# Nanobody variants against a bacterial Lar family restriction alleviation protein

A tyrosine in a loop of the target, a bacterial restriction alleviation protein of the Lar family, stood out at this site, with much of the starting nanobody's CDR3 gathered around it. All the structures and outcomes described here were computed, and none was measured in an experiment.

Target sequence: MLNKSSSFMCPVCGYPDLNEAPYDSFGCATYSICPCCGTEFGYDDSEVSHSVLREKWVNGGMKWWSEYLPSSTNWNPVRQLEEAGLASGK

Starting nanobody: EVQLVESGGGVVQPGGSLRLSCAASGFTFRFSYMAWYRQAAGIERELIASIDRRGSTEYVDSVKGRFTISRDNSENTMYLQMNSLRAEDTGLYYCARLRLHLSEAGYWGQGTLVTVSS

This is the structural model for those sequences.
């Protein structure tokens, strides 16, 4: 039996099940990598905003990044963005 | 702490070959998007070759067919094999880690000098 007490949302793509927070309780980047969009927090976002990274991921086709953690069968990146409050109007 | 350390530069005759190495530490190298830049005197650094985490490569036209970028993820090392060297290849060669989805470097090495002279 595996107990999972918390999960975190990716501020770039809205992926809701990060195992490690992008930033710790002191606000320091954790250098963890979102399996969905591939953003490494502390590196890819150090001088580039999350919204710019999101735009690039969206324009690149919203592809699932990880080769080691597959997406769920019902993964929908548009719905993920909408549920995270990150969808932009077009 | 991120470190990128280039080596393998030197003086070589036109038509000769050199192999540059970039030893990387401080990040998960196998997930990285890596590149070589070069800088001739009086010119801005230019991206000349890149390699993504899956080994897919891109080159600028001036080096295509002569230079080969490669990576060894078990050694956290990127390479640039430079063949058929020309005088215009003279410059400082920098290892760089590119930001995701951007052709923009976030970390740089200190450079290794390549001099192609007769």
């Amino acid at each position: 039996m595996l107990n999972k007490s918390s999960s975190f949302m990716c501020p770039v793509c809205g992926y809701p099940d990060l195992n490690e927070a992008p930033y710790d309780s002191f606000g320091c980047a954790t250098y963890s990598i979102c399996p969905c969009c591939g953003t490494e927090f502390g590196y890819d976002d150090s001088e580039v905003s999350h919204s710019v990274l999101r735009e690039k991921w969206v324009n690149g086709g919203m592809k699932w990044w990880s080769e080691y953690l597959p997406s769920s069968t019902n993964w929908n990146p548009v719905r993920q963005l909408e549920e995270a409050g990150l969808a932009s109007g077009k | 702490e991120v470190q990128l350390v280039e080596s393998g530069g030197g003086v070589v005759q036109p038509g000769g070959s050199l192999r540059l190495s970039c030893a990387a530490s401080g990040f998960t190298f196998r997930f990285s998007y890596m590149a070589w830049y070069r800088q001739a005197a009086g010119i801005e650094r230019e991206l000349i070759a890149s390699i993504d985490r899956r080994g897919s490569t891109e080159y600028v036209d001036s080096v295509k067919g002569r230079f080969t970028i490669s990576r060894d993820n078990s050694e956290n090392t990127m390479y640039l094999q430079m063949n058929s060297l020309r005088a215009e290849d003279t410059g400082l060669y920098y290892c760089a880690r590119l930001r995701l989805h951007l052709s923009e470097a976030g970390y740089w090495g200190q450079g290794t000098l390549v001099t192609v002279s007769s």

That tyrosine was target Tyr43 (numbering runs sequentially along each chain, with no antibody scheme). Near it, binder Arg97 and Arg99 formed salt bridges with target Glu40 and Glu47, respectively. CDR1 and CDR2 met another target loop, from Trp65 to Tyr68, while binder Leu102 rested against Lys56 in a target helix. Each variant was made from the best design so far and compared with it.

1. R53W, in CDR2, was predicted to impair binding. Binder Arg53 had lain against target Trp65 and hydrogen bonded to its backbone. The tryptophan variant could not be placed reliably, so a poor fit of the bulky, rigid indole was only a possible explanation.

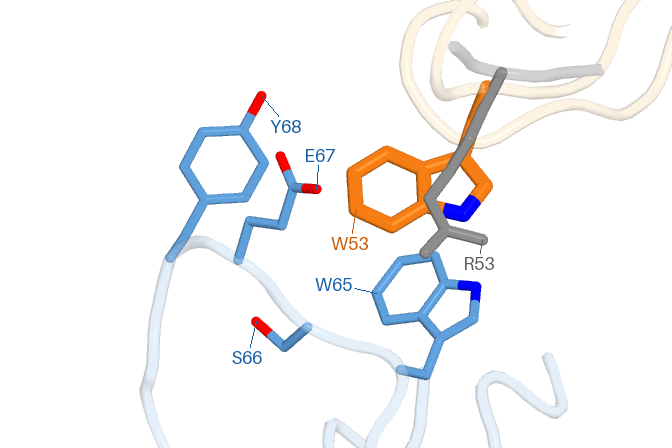
R53W beside target Trp65 to Tyr68, with the old side chain in gray, the new one in orange and target residues in blue. Throughout, dashed lines are the polar contacts of just the one model drawn; the text follows the consensus of the predictions, so the two can differ.

2. R53Y/R99K was predicted to improve binding, and both changes were carried forward. Binder Tyr53 kept the arginine's contacts with target Trp65, adding a hydrogen bond to the backbone of Glu67 and packing against Tyr68. In CDR3, Lys99 met target Tyr43, Ser46 and Glu47 just as arginine had. The new contacts pointed to the tyrosine, although this variant alone could not divide the credit.

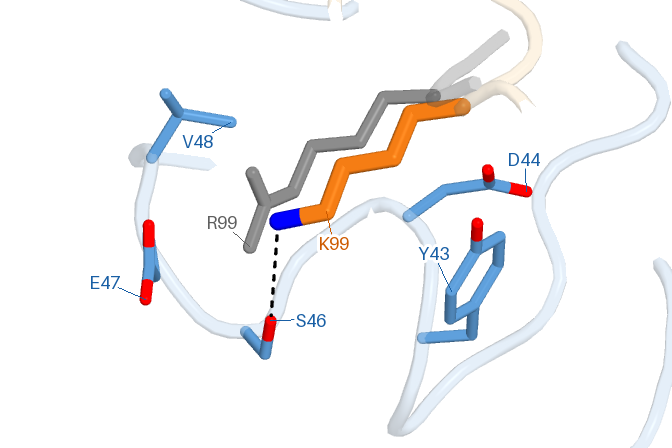
R99K among target Tyr43, Asp44, Ser46, Glu47 and Val48.

3. L98Y, in CDR3, was predicted to impair binding severely. Binder Leu98 had hydrogen bonded to target Tyr43 through its backbone, which tyrosine could in principle also do. No dependable pose emerged, but the larger ring may have disturbed the shape of CDR3.

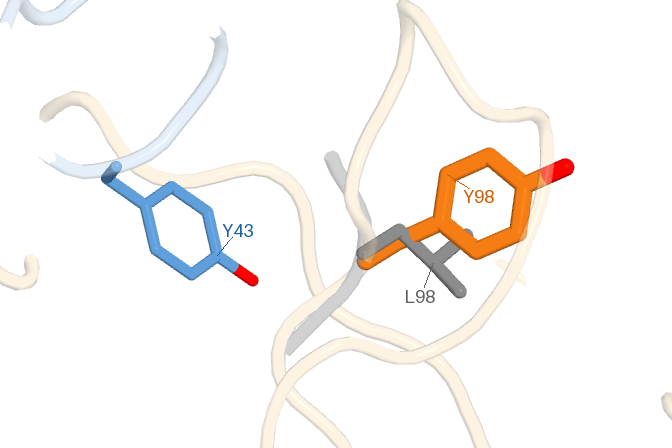
L98Y near target Tyr43, with the variant laid onto the earlier design's pose.

4. Together, the CDR3 changes R97I/L100Q were predicted to impair binding greatly. Binder Arg97 had paired with target Glu40 and leaned on Tyr43, while binder Leu100 had covered target Gly38 and made a backbone hydrogen bond to Asp44. Isoleucine removed a charge and glutamine made a nonpolar contact residue polar. The pose was uncertain, and either change could have been responsible.

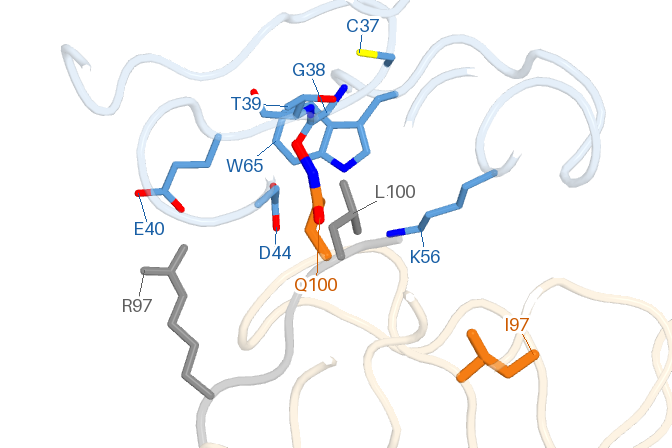
R97I/L100Q with target Gly38, Glu40, Asp44 and Trp65.

5. Y107I, at the end of CDR3, was predicted to improve binding and was kept. Binder Ile107 packed against target Tyr43, as the tyrosine had. Elsewhere, binder His101 gained packing with target Cys37 and Trp57, and binder Leu102 with target Leu53, although binder Leu98 lost its backbone hydrogen bond. The smaller side chain may have let CDR3 settle closer to the target helix.

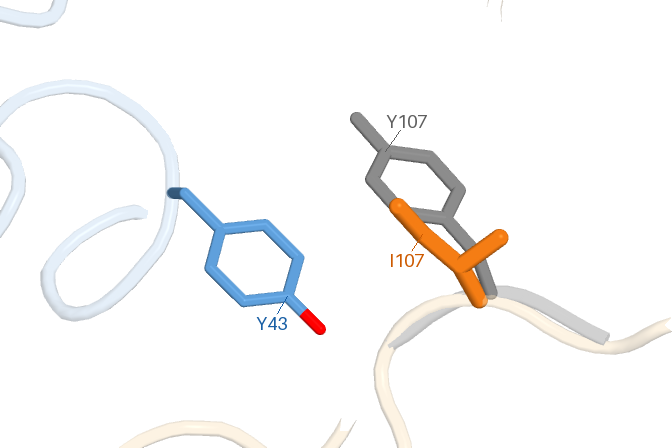
Y107I next to target Tyr43.

6. With H101L, also in CDR3, binding was predicted to improve, and this became the best design so far. Binder His101 had hydrogen bonded to target Thr39 and the Cys37 backbone while touching Cys37, Leu53, Lys56 and Trp57. Leucine retained only the packing with Leu53 and Trp57, and a hydrogen bond from binder Arg54 to the target Trp65 backbone also disappeared. Burying a polar ring means stripping away its water, so leucine plausibly suited this hydrophobic patch better despite making fewer contacts.

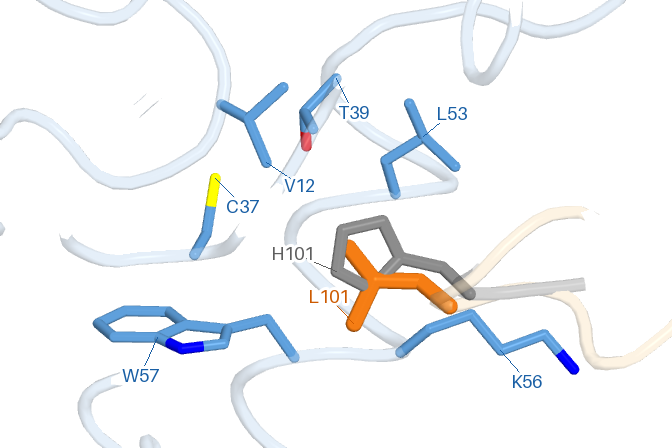
H101L among target Val12, Cys37, Thr39, Leu53, Lys56 and Trp57.

7. Y53H/K99H was predicted to impair binding sharply. Binder His53 still engaged target Trp65 but lost the hydrogen bond to the Glu67 backbone. Binder His99 stayed against target Tyr43 and bonded to its backbone, but gave up Asp44, Ser46 and the Glu47 salt bridge. Regained hydrogen bonds at binder Arg54 and Leu98 evidently did not compensate. Histidine is short and mostly neutral, which could have mattered at either position.

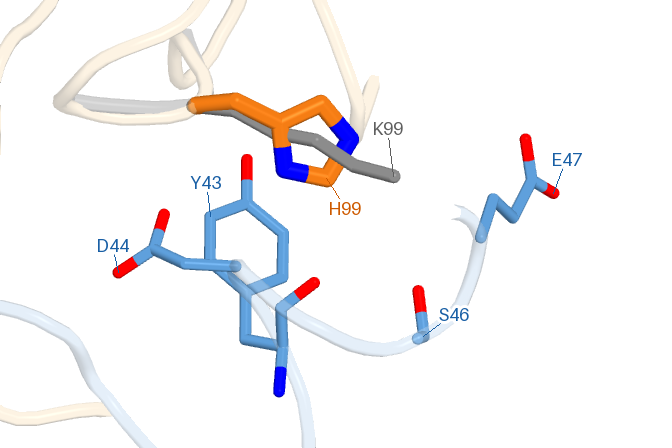
K99H with target Tyr43, Asp44, Ser46 and Glu47.

8. Restoring the CDR2 arginine with Y53R was predicted to impair binding. Binder Arg53 held on to target Trp65 but lacked tyrosine's hydrogen bond to the Glu67 backbone. Because binder Lys99 stayed in place, this comparison isolated an advantage for Tyr53, perhaps its ability to bond to the target backbone at both residues.

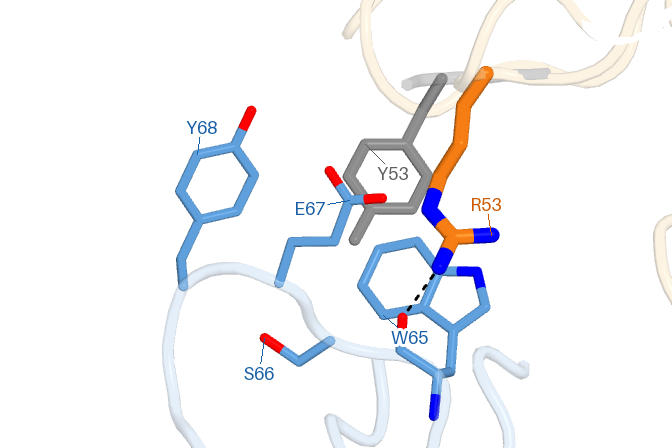
Y53R alongside target Trp65, Ser66, Glu67 and Tyr68.

9. For F31I/Y53R, the prediction was impaired binding. In CDR1, Phe31 had spanned target Ile33, Trp65 and Tyr68, whereas isoleucine reached only Trp65. Binder Arg53 traded the hydrogen bond to the target Glu67 backbone for a salt bridge with its side chain. Since Y53R was unfavorable alone, the isoleucine's own effect remained unclear.

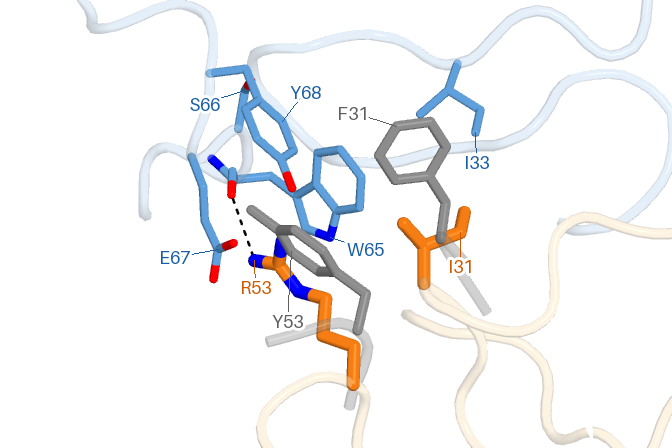
F31I/Y53R with target Ile33 and Trp65 to Tyr68.

10. L101W was predicted to impair binding by a wide margin. Binder Trp101 still touched target Trp57 but exchanged Leu53 for Lys56, while binder Arg54 regained its hydrogen bond to the target Trp65 backbone. Hydrophobicity alone was apparently insufficient, and the indole was probably too large to sit where leucine had.

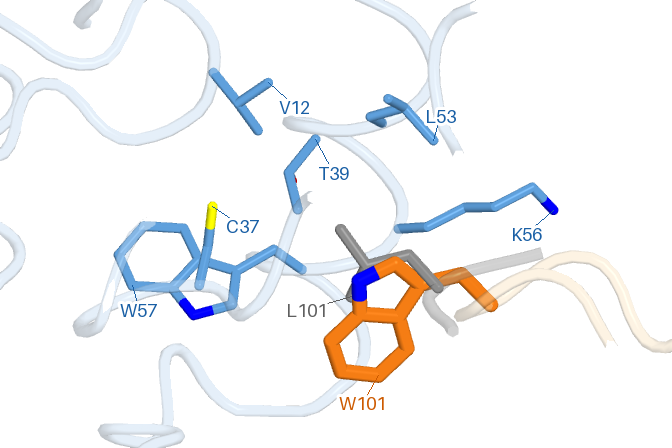
L101W among target Val12, Cys37, Thr39, Leu53, Lys56 and Trp57.

11. F31P left predicted binding about the same and was not adopted. Binder Pro31 kept target Ile33 and Trp65 but lost Tyr68, and binder Arg54 picked up the hydrogen bond to the target Trp65 backbone. A compact nonpolar ring seemed able to do much of phenylalanine's job.

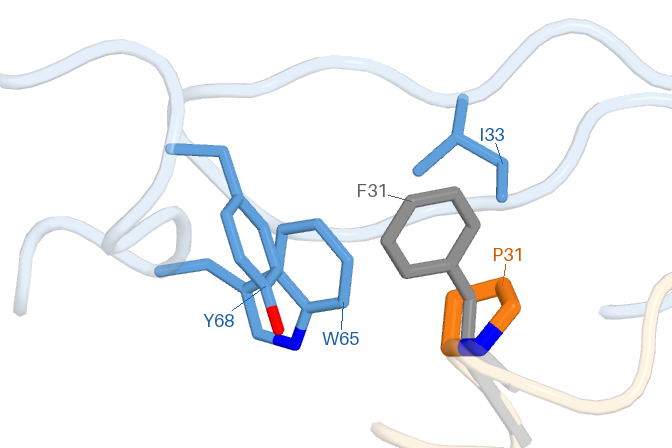
F31P beside target Ile33, Trp65 and Tyr68.

12. R97F was predicted to impair binding drastically. Phenylalanine might have replaced binder Arg97's packing against target Tyr43, but it could not form the salt bridge with Glu40. The lost charge was a likely cause, consistent with the variant containing R97I, though neither gave a trustworthy pose.

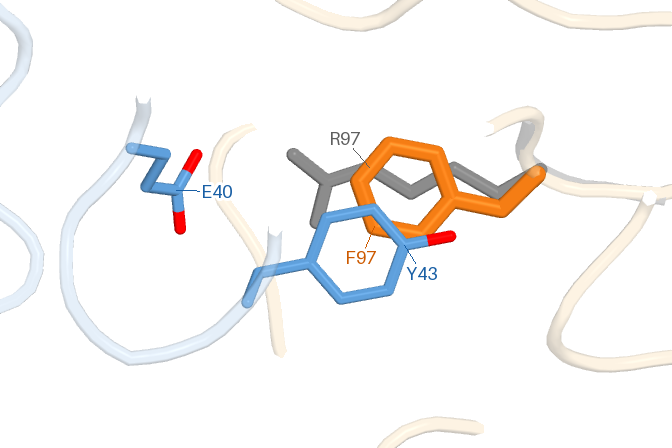
R97F near target Glu40 and Tyr43, superimposed on the earlier design's pose.

13. With L98F, predicted binding was heavily impaired. At this binder position, leucine and phenylalanine both only grazed target Tyr43, so the contacts did not explain the result. Taken with L98Y, it suggested that CDR3 accommodated an aromatic ring poorly here.

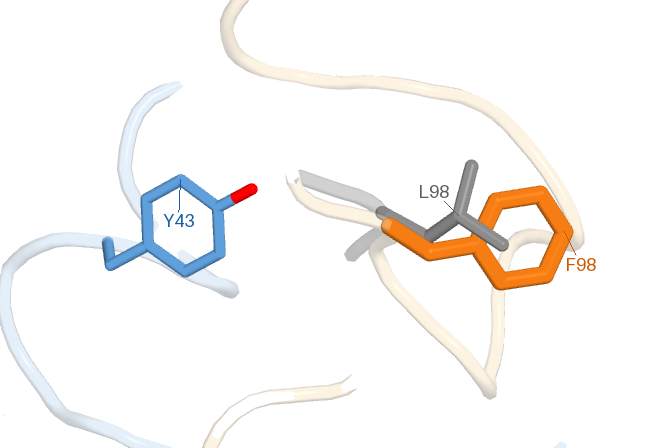
L98F next to target Tyr43.

14. R54M, in CDR2, made little difference to predicted binding, so arginine stayed. Binder Met54 preserved the packing against target Glu67 without the salt bridge. That charge pair apparently contributed little, as often happens when water competes for both partners.

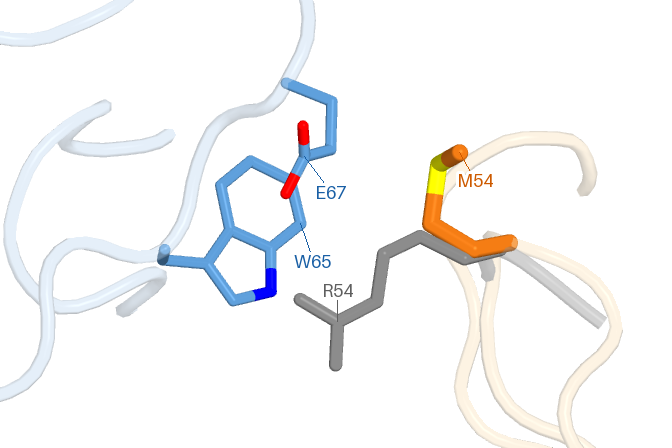
R54M with target Trp65 and Glu67.

15. L98Y/L101N was predicted to impair binding strongly. Binder Leu98 had scarcely reached target Tyr43, while binder Leu101 had covered target Leu53 and Trp57, and the variant had no reliable placement. Polar asparagine seemed a poor match for that patch, but L98Y had already been very costly alone, so asparagine's share was unknown.

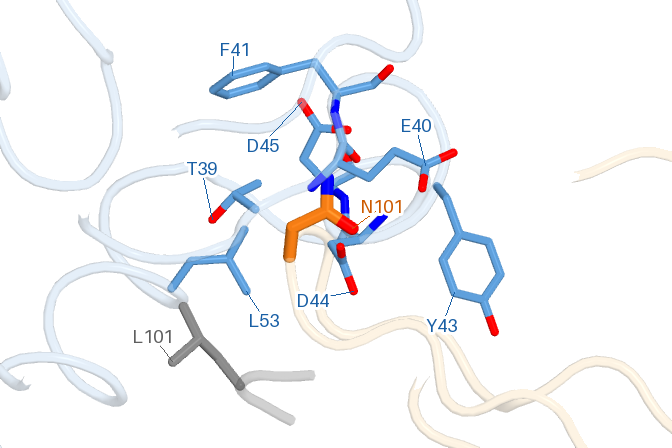
L101N laid onto the earlier design's pose, with target residues including Thr39, Glu40, Tyr43 and Leu53.

16. After R54Y/I107M, predicted binding was essentially unchanged, and neither change was kept. Binder Tyr54 lay against target Glu67 without a salt bridge and hydrogen bonded to the Trp65 backbone, while binder Tyr53 lost its own bond to that backbone. Binder Met107 took over the packing against target Tyr43. The changes may each have been neutral or may have offset one another.

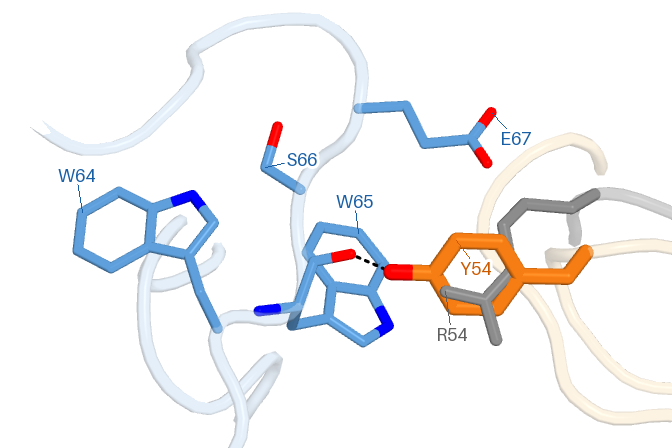
R54Y beside target Trp64, Trp65, Ser66 and Glu67.

17. The charge reversal K99E was predicted to impair binding severely. Binder Lys99 had packed against target Tyr43 and Asp44, hydrogen bonded to Ser46 and paired with Glu47. The new complex could not be modelled with confidence, but repulsion between glutamate and this acidic loop was a reasonable inference.

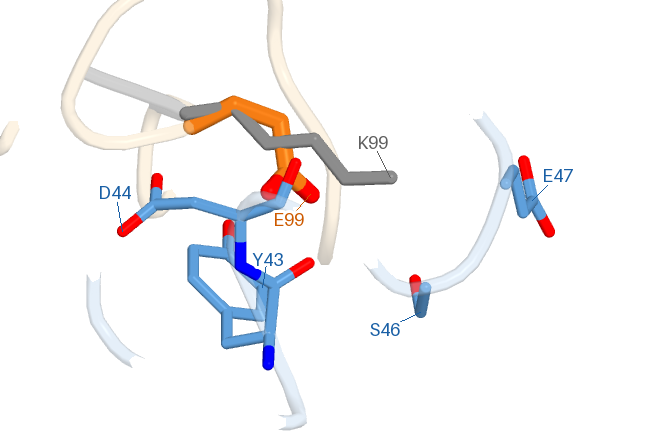
K99E overlaid on the earlier design's pose, with target Tyr43, Asp44, Ser46 and Glu47.

18. On its own, K99H was predicted to impair binding greatly. The pose shifted, and binder His99 kept only the packing against target Tyr43, losing Asp44, Ser46 and Glu47. This change could therefore have accounted for much of the Y53H/K99H result, and it suggested that the position needed both reach and a positive charge.

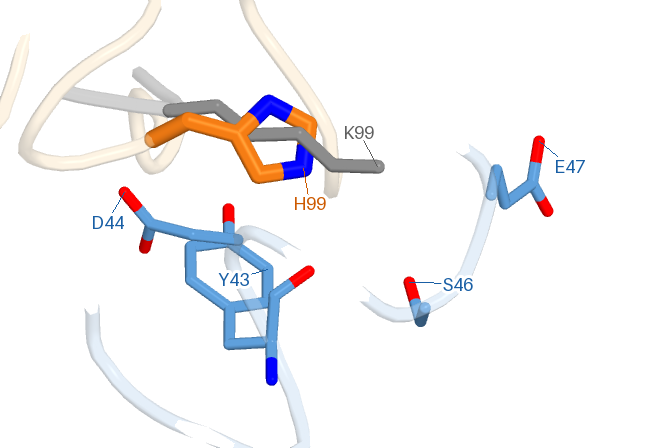
K99H beside target Tyr43, Asp44, Ser46 and Glu47.

The best design overall was variant 6, carrying R53Y/R99K/H101L/Y107I. Together these changes were predicted to improve binding greatly over the start, and the interface was modelled with confidence.

Final nanobody: EVQLVESGGGVVQPGGSLRLSCAASGFTFRFSYMAWYRQAAGIERELIASIDYRGSTEYVDSVKGRFTISRDNSENTMYLQMNSLRAEDTGLYYCARLKLLLSEAGIWGQGTLVTVSS

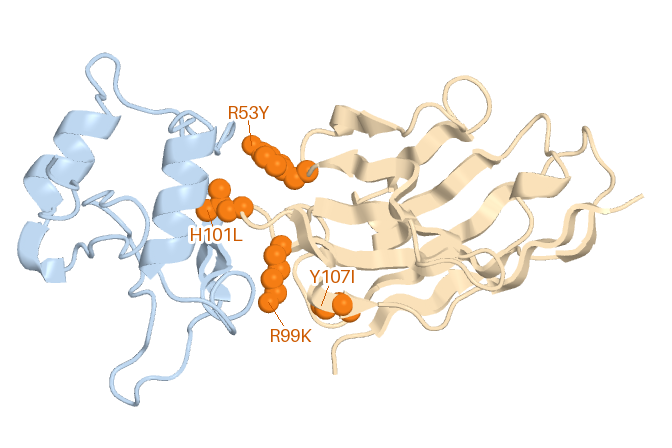
The whole final complex, with the target in pale blue, the binder in pale orange and the side chains that differ from the start as orange spheres.

Against this target, the predictions favored long, positively charged side chains around target Tyr43: binder Arg97 facing target Glu40, and lysine or arginine at binder position 99 facing target Glu47. They also favored medium-sized aliphatic residues in CDR3, with Leu101 against target Leu53 and Trp57, and binder Ile107 against target Tyr43. Binder Leu100 and Leu102 added nonpolar packing, though neither was varied alone.

At the target's Trp65 loop, the preferred residue was binder Tyr53, which combined ring packing with hydrogen bonds to the target backbone. Binder positions 31 and 54 were more forgiving, accepting proline and methionine, respectively. In the binder, the predictions argued against removing the positive charge at 97 or 99, putting tryptophan at 53 or 101, and replacing Leu98 with an aromatic residue, however little it appeared to touch the target.